# Fitting a helical minibinder to pyridoxamine 5'-phosphate oxidase

This site on pyridoxamine 5'-phosphate oxidase posed a problem of mixed chemistry. Aromatic and aliphatic side chains lay among charges, hydroxyls and exposed backbone, so a binder had to cover nonpolar surface while offering partners to the polar groups it took out of water.

Target sequence: MPVKDFVNALARASEIRLTVIGRKSRRRISVPVWFALEDDTLYSLPVNGSDTQWYRNVLKNPSIEVRAGRHRVSVKAKPVTDRRKVRKVIELFRESYGASDVKRYYTKFDVAVAVPLSRARAVAARRRAGATGA

Starting binder, 66 residues: MPSLFEEAREAKRKRRKALRKAAKSSGIEKELDARAKKIAEEGDDEQSAQTYMSLRSTLLEQLLQQ

The predicted pose of the binder on its target:
């Protein structure tokens, strides 16, 4: 099952790539991010909190792709603004990357982004045979 | 009875500890510290932080291939 392979790829990854739609350019923008896992949900922290460009793009268009290794999934991301929940995500990041690195590189901790993997759809690298969609 | 997600989370934690130990003994932490200092001096540039995250991932992967 493609989602199971994606989760296995997450176990080996230090970073993932998010692809978002630029809110002004309307183009696909791919950025490397750190992530943490809890239950069936992937979390990411924007490095400048709510000022982060990819976060603002997610606010406009929450449909994103996430790549880990050679596996891609499509999912609707959910902004997290509840302060208690954001603090929990920060704790998950400290577990995954160490408290000193999190403190060193993140400038604001006002928001997070949740990516519920139970609702993710595998993105086929293959296209349908030929242009039968034609 | 750990789920696939809990197994992935635990594997990630163990990998971080192993890589930090290897990075310390190889001296790669000096490169990471120098980069972190440069980011702090240049302010809160989102691109610089994201570039560091990619550099860190590359260095960690190289350590695993050794």
């Amino acid at each position: 099952m493609p989602v199971k392979d994606f989760v296995n790829a997450l176990a080996r990854a230090s970073e993932i790539r998010l692809t978002v739609i630029g809110r002004k350019s309307r183009r696909r923008i791919s950025v490397p991010v750190w992530f943490a896992l809890e239950d069936d949900t992937l979390y990411s922290l924007p490095v400048n909190g709510s000022d982060t460009q990819w976060y603002r793009n997610v606010l406009k268009n929450p449909s994103i792709e996430v790549r880990a290794g050679r596996h891609r999934v499509s999912v609707k991301a959910k902004p997290v603004t509840d302060r208690r929940k954001v603090r929990k995500v920060i704790e998950l990041f400290r577990e995954s990357y160490g408290a000193s690195d999190v403190k060193r590189y993140y400038t604001k901790f006002d928001v997070a982004v949740a990516v519920p993997l139970s609702r993710a759809r595998a993105v086929a690298a293959r296209r349908r045979a030929g242009a039968t969609g034609a | 009875m750990p789920s696939l997600f809990e197994e992935a989370r635990e594997a990630k934690r163990k990998r971080r500890k192993a890589l930090r130990k290897a990075a310390k003994s190889s001296g790669i932490e000096k490169e990471l510290d120098a980069r972190a200092k440069k980011i702090a001096e240049e302010g809160d540039d989102e691109q610089s932080a994201q570039t560091y995250m990619s550099l860190r991932s590359t260095l960690l992967e190289q350590l695993l291939q050794q």

All structures were computed, and each change's effect was inferred from the predicted interface rather than measured. Each design was built on the running best and compared with it, and only improvements were carried forward.

## 1. L32K+E46N

L32K+E46N was predicted to impair binding. The binder's Glu46, in helix 3, had rested against target Val47, Thr52 and Gln53 and hydrogen-bonded to the Gln53 backbone, whereas its Leu32 only grazed target Tyr105. The variant could not be placed reliably. A shorter, neutral amide may have served that backbone less well, although Lys32 could also have contributed.

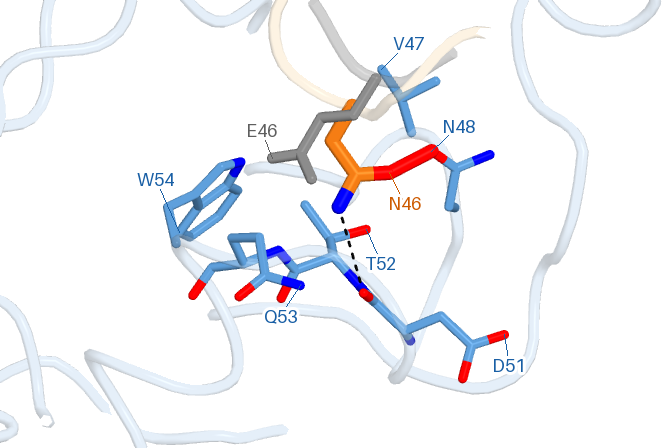
E46N, with the old side chain gray, the new one orange, and target residues including Val47, Thr52 and Gln53 blue. Each close-up shows one of several predicted models, with close polar atoms joined by dashes; only those that persist from model to model count as bonds in the text.

## 2. R16M+Q50E

With R16M+Q50E, predicted binding hardly changed. Binder Met16 kept the arginine's contact with target Tyr97 and exchanged Ser96 for Ser14. Binder Glu50 left target Pro32 for Val31 and Val47, hydrogen-bonding to the Val47 backbone and Trp54. Losses elsewhere, including binder Ala36 against target Arg104 and Tyr105, may have offset these bonds.

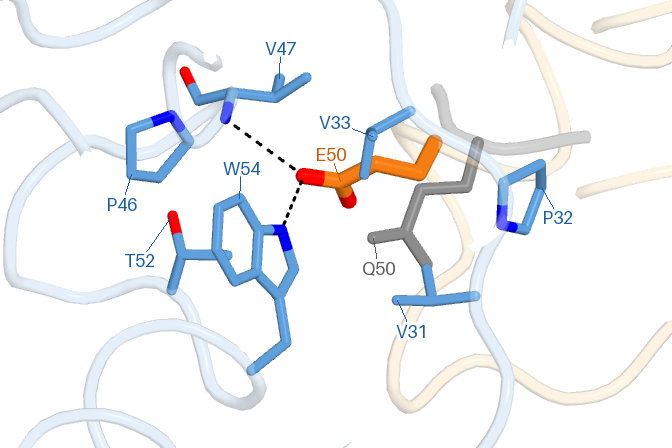
Q50E among target Val31, Pro32, Val47 and Trp54.

## 3. R15E+E46F+Q50M

R15E+E46F+Q50M was predicted to impair binding severely, leaving no dependable pose. Binder Arg15 had hydrogen-bonded to target Ser14 and the Arg12 backbone. Glutamate cannot donate to a backbone carbonyl, nor can phenylalanine reproduce the hydrogen bond of binder Glu46, so two separate polar attachments may have failed together.

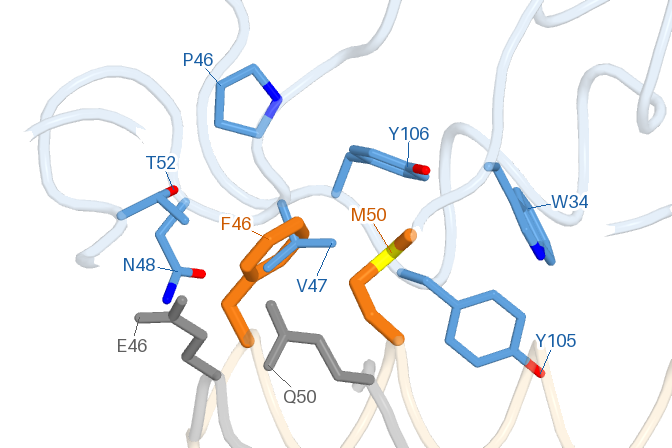
E46F+Q50M laid onto the earlier design's pose, near target Trp34, Val47 and Thr52.

## 4. F5S+R9V+R15K

The helix 1 substitutions F5S+R9V+R15K impaired predicted binding. Binder Phe5 had covered target Val7, Asp39, Asp40 and Leu117, while binder Arg9 touched target Leu37 and formed a salt bridge with Glu95. The new arrangement was uncertain, but serine and valine offered less surface and no charge, and lysine fewer hydrogen-bond donors than arginine.

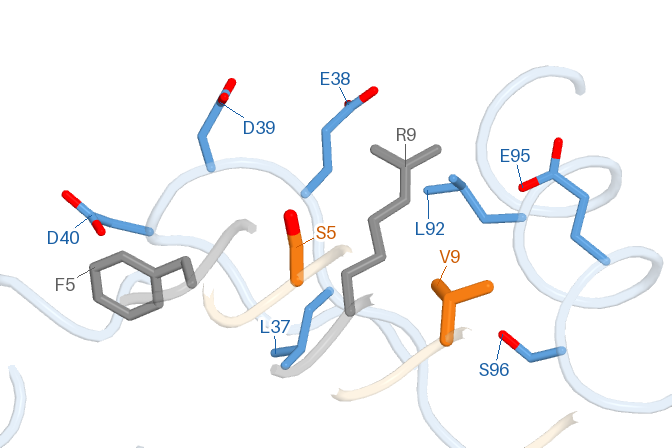
F5S+R9V beside target Leu37, Asp39, Asp40 and Glu95.

## 5. E6K+I39V

E6K+I39V made no clear difference to predicted binding. Binder Glu6 had sat near the like charge of target Asp39, but the lysine that replaced it found no lasting partner. Binder position 39 made no steady contact as either isoleucine or valine. The apparent repulsion had probably cost little.

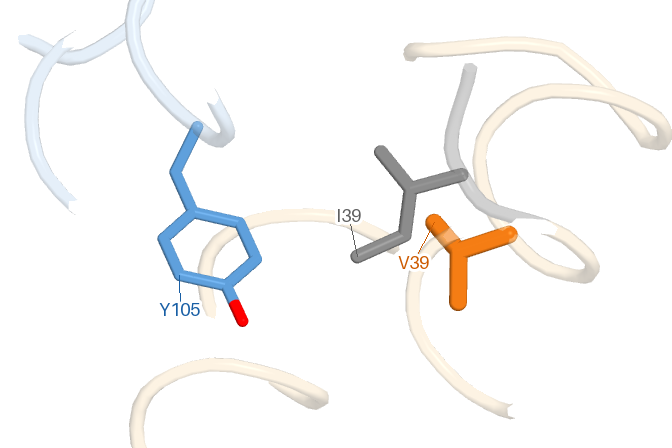
I39V with target Tyr105.

## 6. F5Y+R9L

Binding was predicted to suffer with F5Y+R9L, and no trustworthy pose emerged. Tyrosine preserved the ring at binder position 5, whereas leucine could not replace the salt bridge from binder Arg9 to target Glu95. Losing the long, charged arginine was a plausible cause, though it was not tested alone.

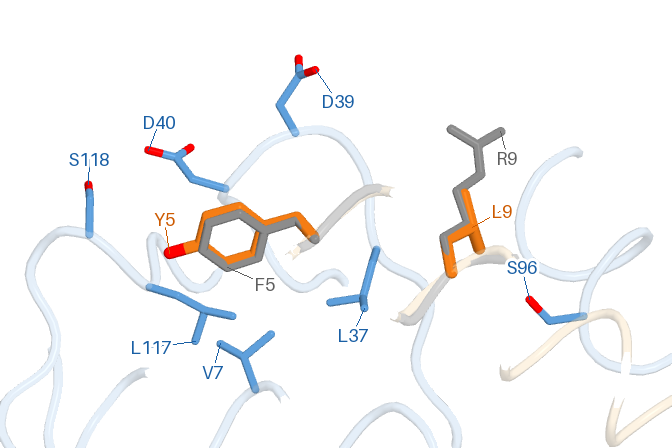
F5Y+R9L near target Val7, Leu37, Asp39 and Leu117.

## 7. R15P+E46R

R15P+E46R was predicted to impair binding. With the complex poorly defined, only general chemistry suggested why. Proline tends to disrupt a helix and lacks the donors of binder Arg15, while arginine at binder position 46 put a bulky cation where a carboxylate had met the target's Gln53 backbone.

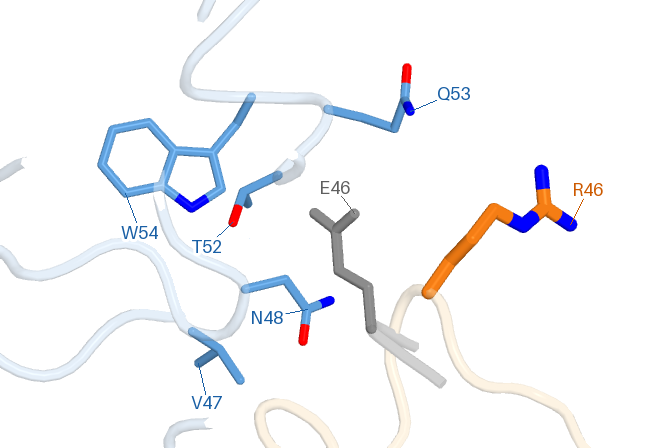
E46R beside target Val47, Thr52, Gln53 and Trp54.

## 8. F5Y+K12Q

F5Y+K12Q was predicted to improve binding and became the running best. Binder Tyr5 kept the phenylalanine's neighbours. Binder Lys12 had hydrogen-bonded to target Tyr97 and the Ala13 backbone; glutamine instead bonded to the target's Leu10 backbone and lay against Ala11 and Phe35. Binder Arg16 also gained bonds to the target backbone at Ala13 and Phe35. A neutral amide may have suited this partly nonpolar spot better than a charge, but the two substitutions were not separated.

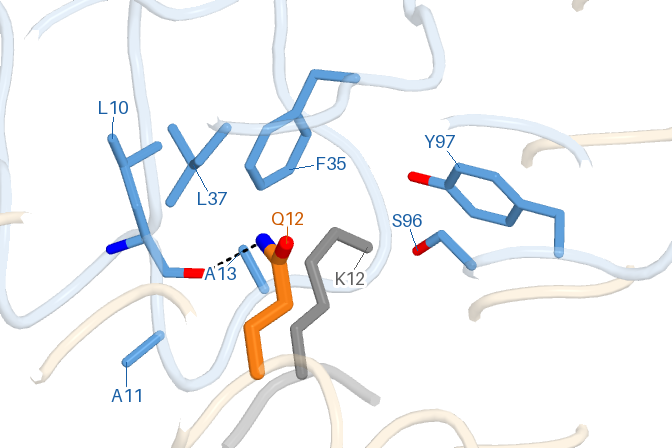
K12Q among target Leu10, Ala11, Ala13, Phe35 and Tyr97.

## 9. Y5Q+R15V+A49Y

A large loss of predicted binding followed Y5Q+R15V+A49Y. The binder gave up its ring against target Val7 and Leu117 and its bond to the target's Arg12 backbone. It also acquired a bulky tyrosine where alanine had just reached target Val47 and Tyr105. Without a credible pose, these effects could not be untangled.

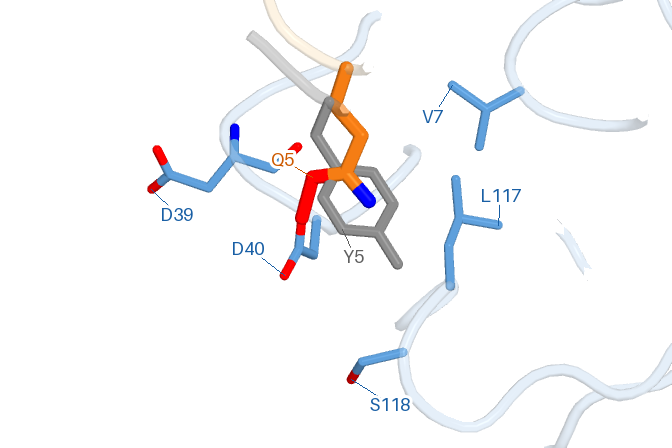
Y5Q near target Val7, Asp39, Asp40 and Leu117.

## 10. R16E

R16E alone was predicted to improve binding and was kept. Binder Arg16 had hydrogen-bonded to target Ser96, Tyr97 and the backbone of Ala13 and Phe35. Glutamate surrendered those bonds, stayed against Ser96 and Tyr97, and bonded to target Ser14. Binder Gln12 gained a bond to target Tyr97, and binder Ala8 met target Val7. Helix 1 may have seated better overall, even though position 16 itself had fewer hydrogen-bond partners.

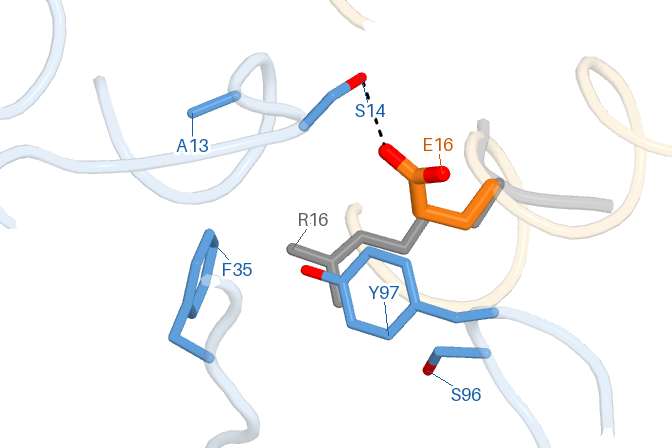
R16E among target Ser14, Phe35, Ser96 and Tyr97.

## 11. E16D+D33E

E16D+D33E impaired predicted binding despite conserving both charges. Binder Glu33 retained the salt bridge to target Arg104. Binder Asp16, one methylene shorter than glutamate, lost the bond to target Ser14 and scarcely reached Ser96 or Tyr97. Insufficient reach at position 16 was the likelier explanation.

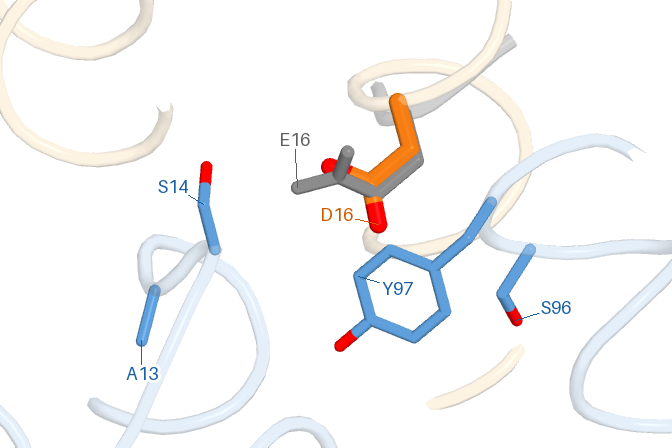
E16D beside target Ser14, Ser96 and Tyr97.

## 12. Y52W+L60M

Y52W+L60M left predicted binding about level and was not retained. Like the tyrosine before it, binder Trp52 lay against target Trp34 and Tyr105, but its hydrogen bond went to Tyr105 in place of Asp101. Binder position 60 had no steady contact before or after. The larger ring brought no evident advantage.

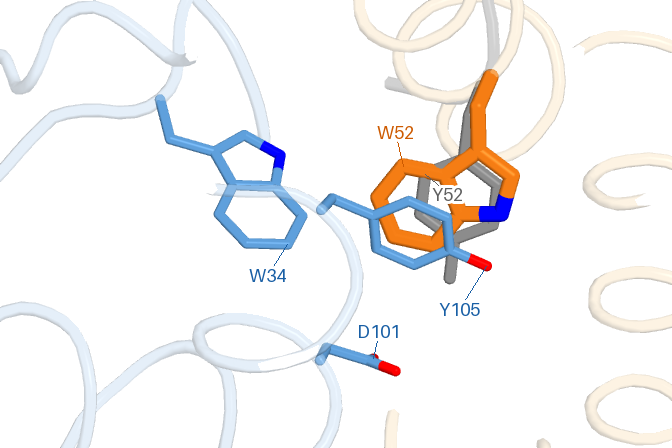
Y52W with target Trp34, Asp101 and Tyr105.

## 13. R15E+E46H+Q50R

For R15E+E46H+Q50R, the prediction was greatly impaired binding and no settled pose. The binder again lost Arg15 and Glu46, its links to the target backbone at Arg12 and Gln53, while a new charge replaced its Gln50 beside nonpolar target Val31 and Pro32. The resemblance to design 3 suggested that those backbone bonds mattered, without isolating either.

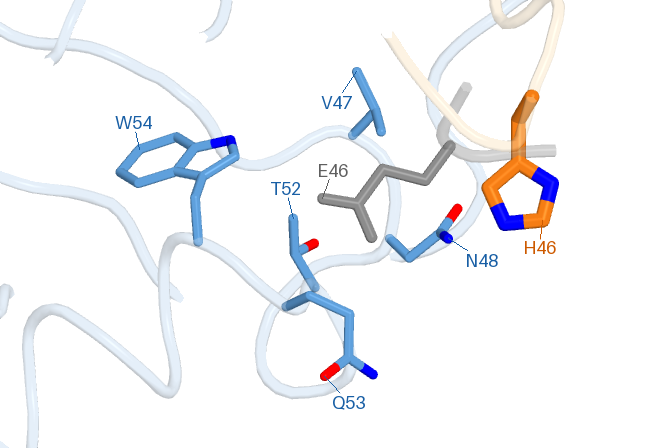
E46H laid onto the earlier design's pose, beside target Val47, Thr52 and Gln53.

## 14. R20I+M53A

R20I+M53A was predicted to impair binding sharply. Binder Met53 had nestled against target Val33, Trp34 and Tyr106, and binder Arg20 against target Tyr97 and Gly98. The variant's position was uncertain. Flexible methionine fits well against aromatic rings, and alanine probably left that patch uncovered, though the lost arginine may have shared the blame.

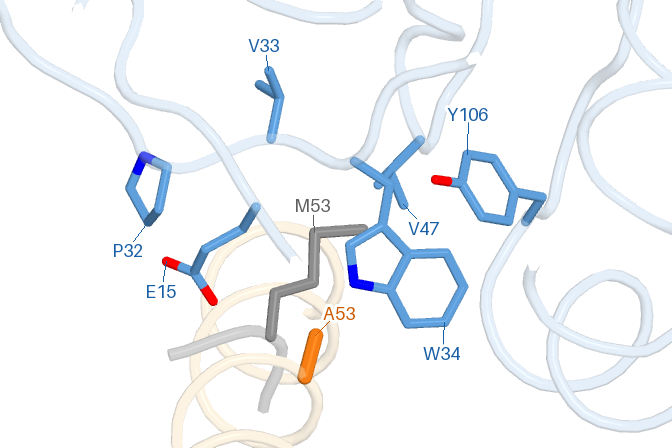
M53A among target Val33, Trp34, Val47 and Tyr106.

## 15. Q47H+A49I

Predicted binding improved with Q47H+A49I, which became the running best. Binder Ala49 had contacted target Val47; isoleucine reached Tyr105 as well. Binder Ile39 also met Tyr105, and the backbone of binder Asp44 bonded to target Asn48. Since binder position 47 made no steady contact in either form, fuller nonpolar packing at 49 was the more probable source of the gain.

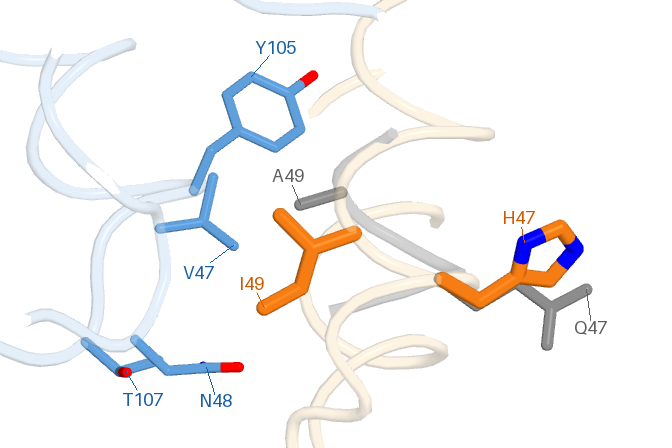
Q47H+A49I near target Val47, Asn48, Tyr105 and Thr107.

## 16. E16Y+R20L+R56Y

E16Y+R20L+R56Y was predicted to impair binding greatly. Binder Tyr16 hydrogen-bonded to target Asp101 instead of Ser14. Binder Leu20 lost the arginine's bond to the target's Ser96 backbone and its packing against Tyr97 and Gly98. Binder Arg56 had lain along target Trp34 and Tyr105 and formed a salt bridge with Asp101, whereas tyrosine only brushed that surface. The more hydrophobic side chains apparently could not replace this combination of reach and polar pairing.

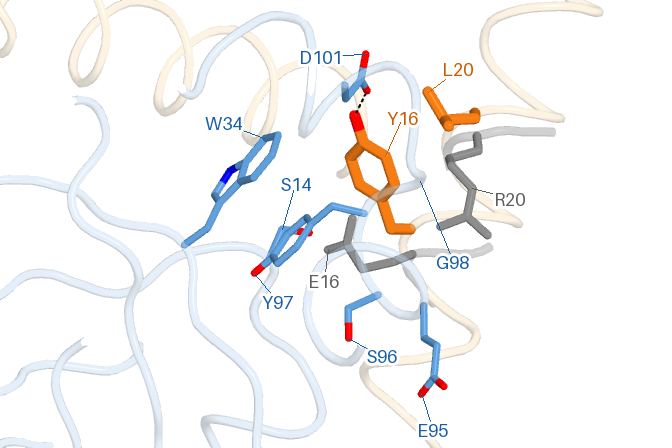
E16Y+R20L with target Ser14, Ser96, Tyr97, Gly98 and Asp101.

## 17. K21Q+D33E+Y52A

K21Q+D33E+Y52A was predicted to improve binding and was adopted. Binder position 21 still had no steady contact, Glu33 preserved the salt bridge to target Arg104, and binder position 52 only skimmed target Tyr105 before and after. Binder Ile39 lost its contact with Tyr105. These contacts did not explain the gain.

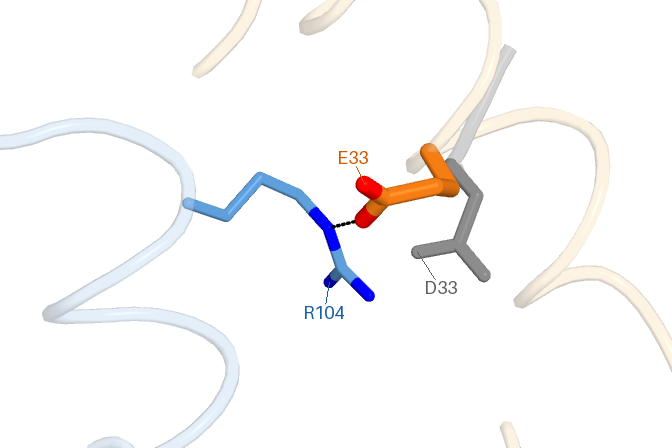
D33E with target Arg104.

## What the target favored

Design 17 was the best overall, with predicted binding far better than at the start. It carried F5Y+K12Q+R16E+K21Q+D33E+Q47H+A49I+Y52A.

Final sequence: MPSLYEEAREAQRKREKALRQAAKSSGIEKELEARAKKIAEEGDDEHSIQTAMSLRSTLLEQLLQQ

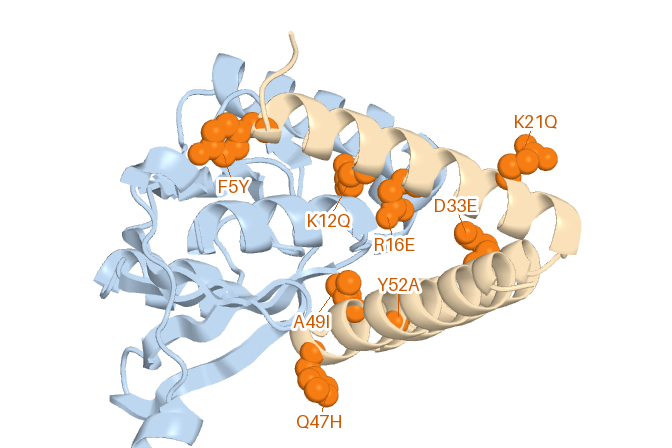
The whole final complex, with the target pale blue, the binder pale orange and side chains that differ from the start as orange spheres.

Along binder helix 1, the predictions favored an aromatic ring at 5 against target Val7 and Leu117, a neutral amide at 12 beside target Phe35, and arginines at 9, 15 and 20, the latter two bonding to target backbone. Glutamate at binder position 16, long enough to reach target Ser14, was the only substitution tested alone; the other preferences were inferred from combined changes.

Along helix 3, they favored glutamate at 46 for the target's Gln53 backbone, isoleucine at 49 and methionine at 53 over the patch formed by target Trp34, Val47, Tyr105 and Tyr106, and arginine at 56 opposite target Asp101. In helix 2, either acid at 33 paired with target Arg104. Binder position 52 needed no ring once Ile49 was present.

The predictions argued against shortening the binder's Glu16 or Met53, removing its ring at 5, and replacing Glu46 or the interface arginines. They favored extending nonpolar contact while keeping in place the binder's Arg15, Arg20 and Glu46, which met the target's exposed backbone.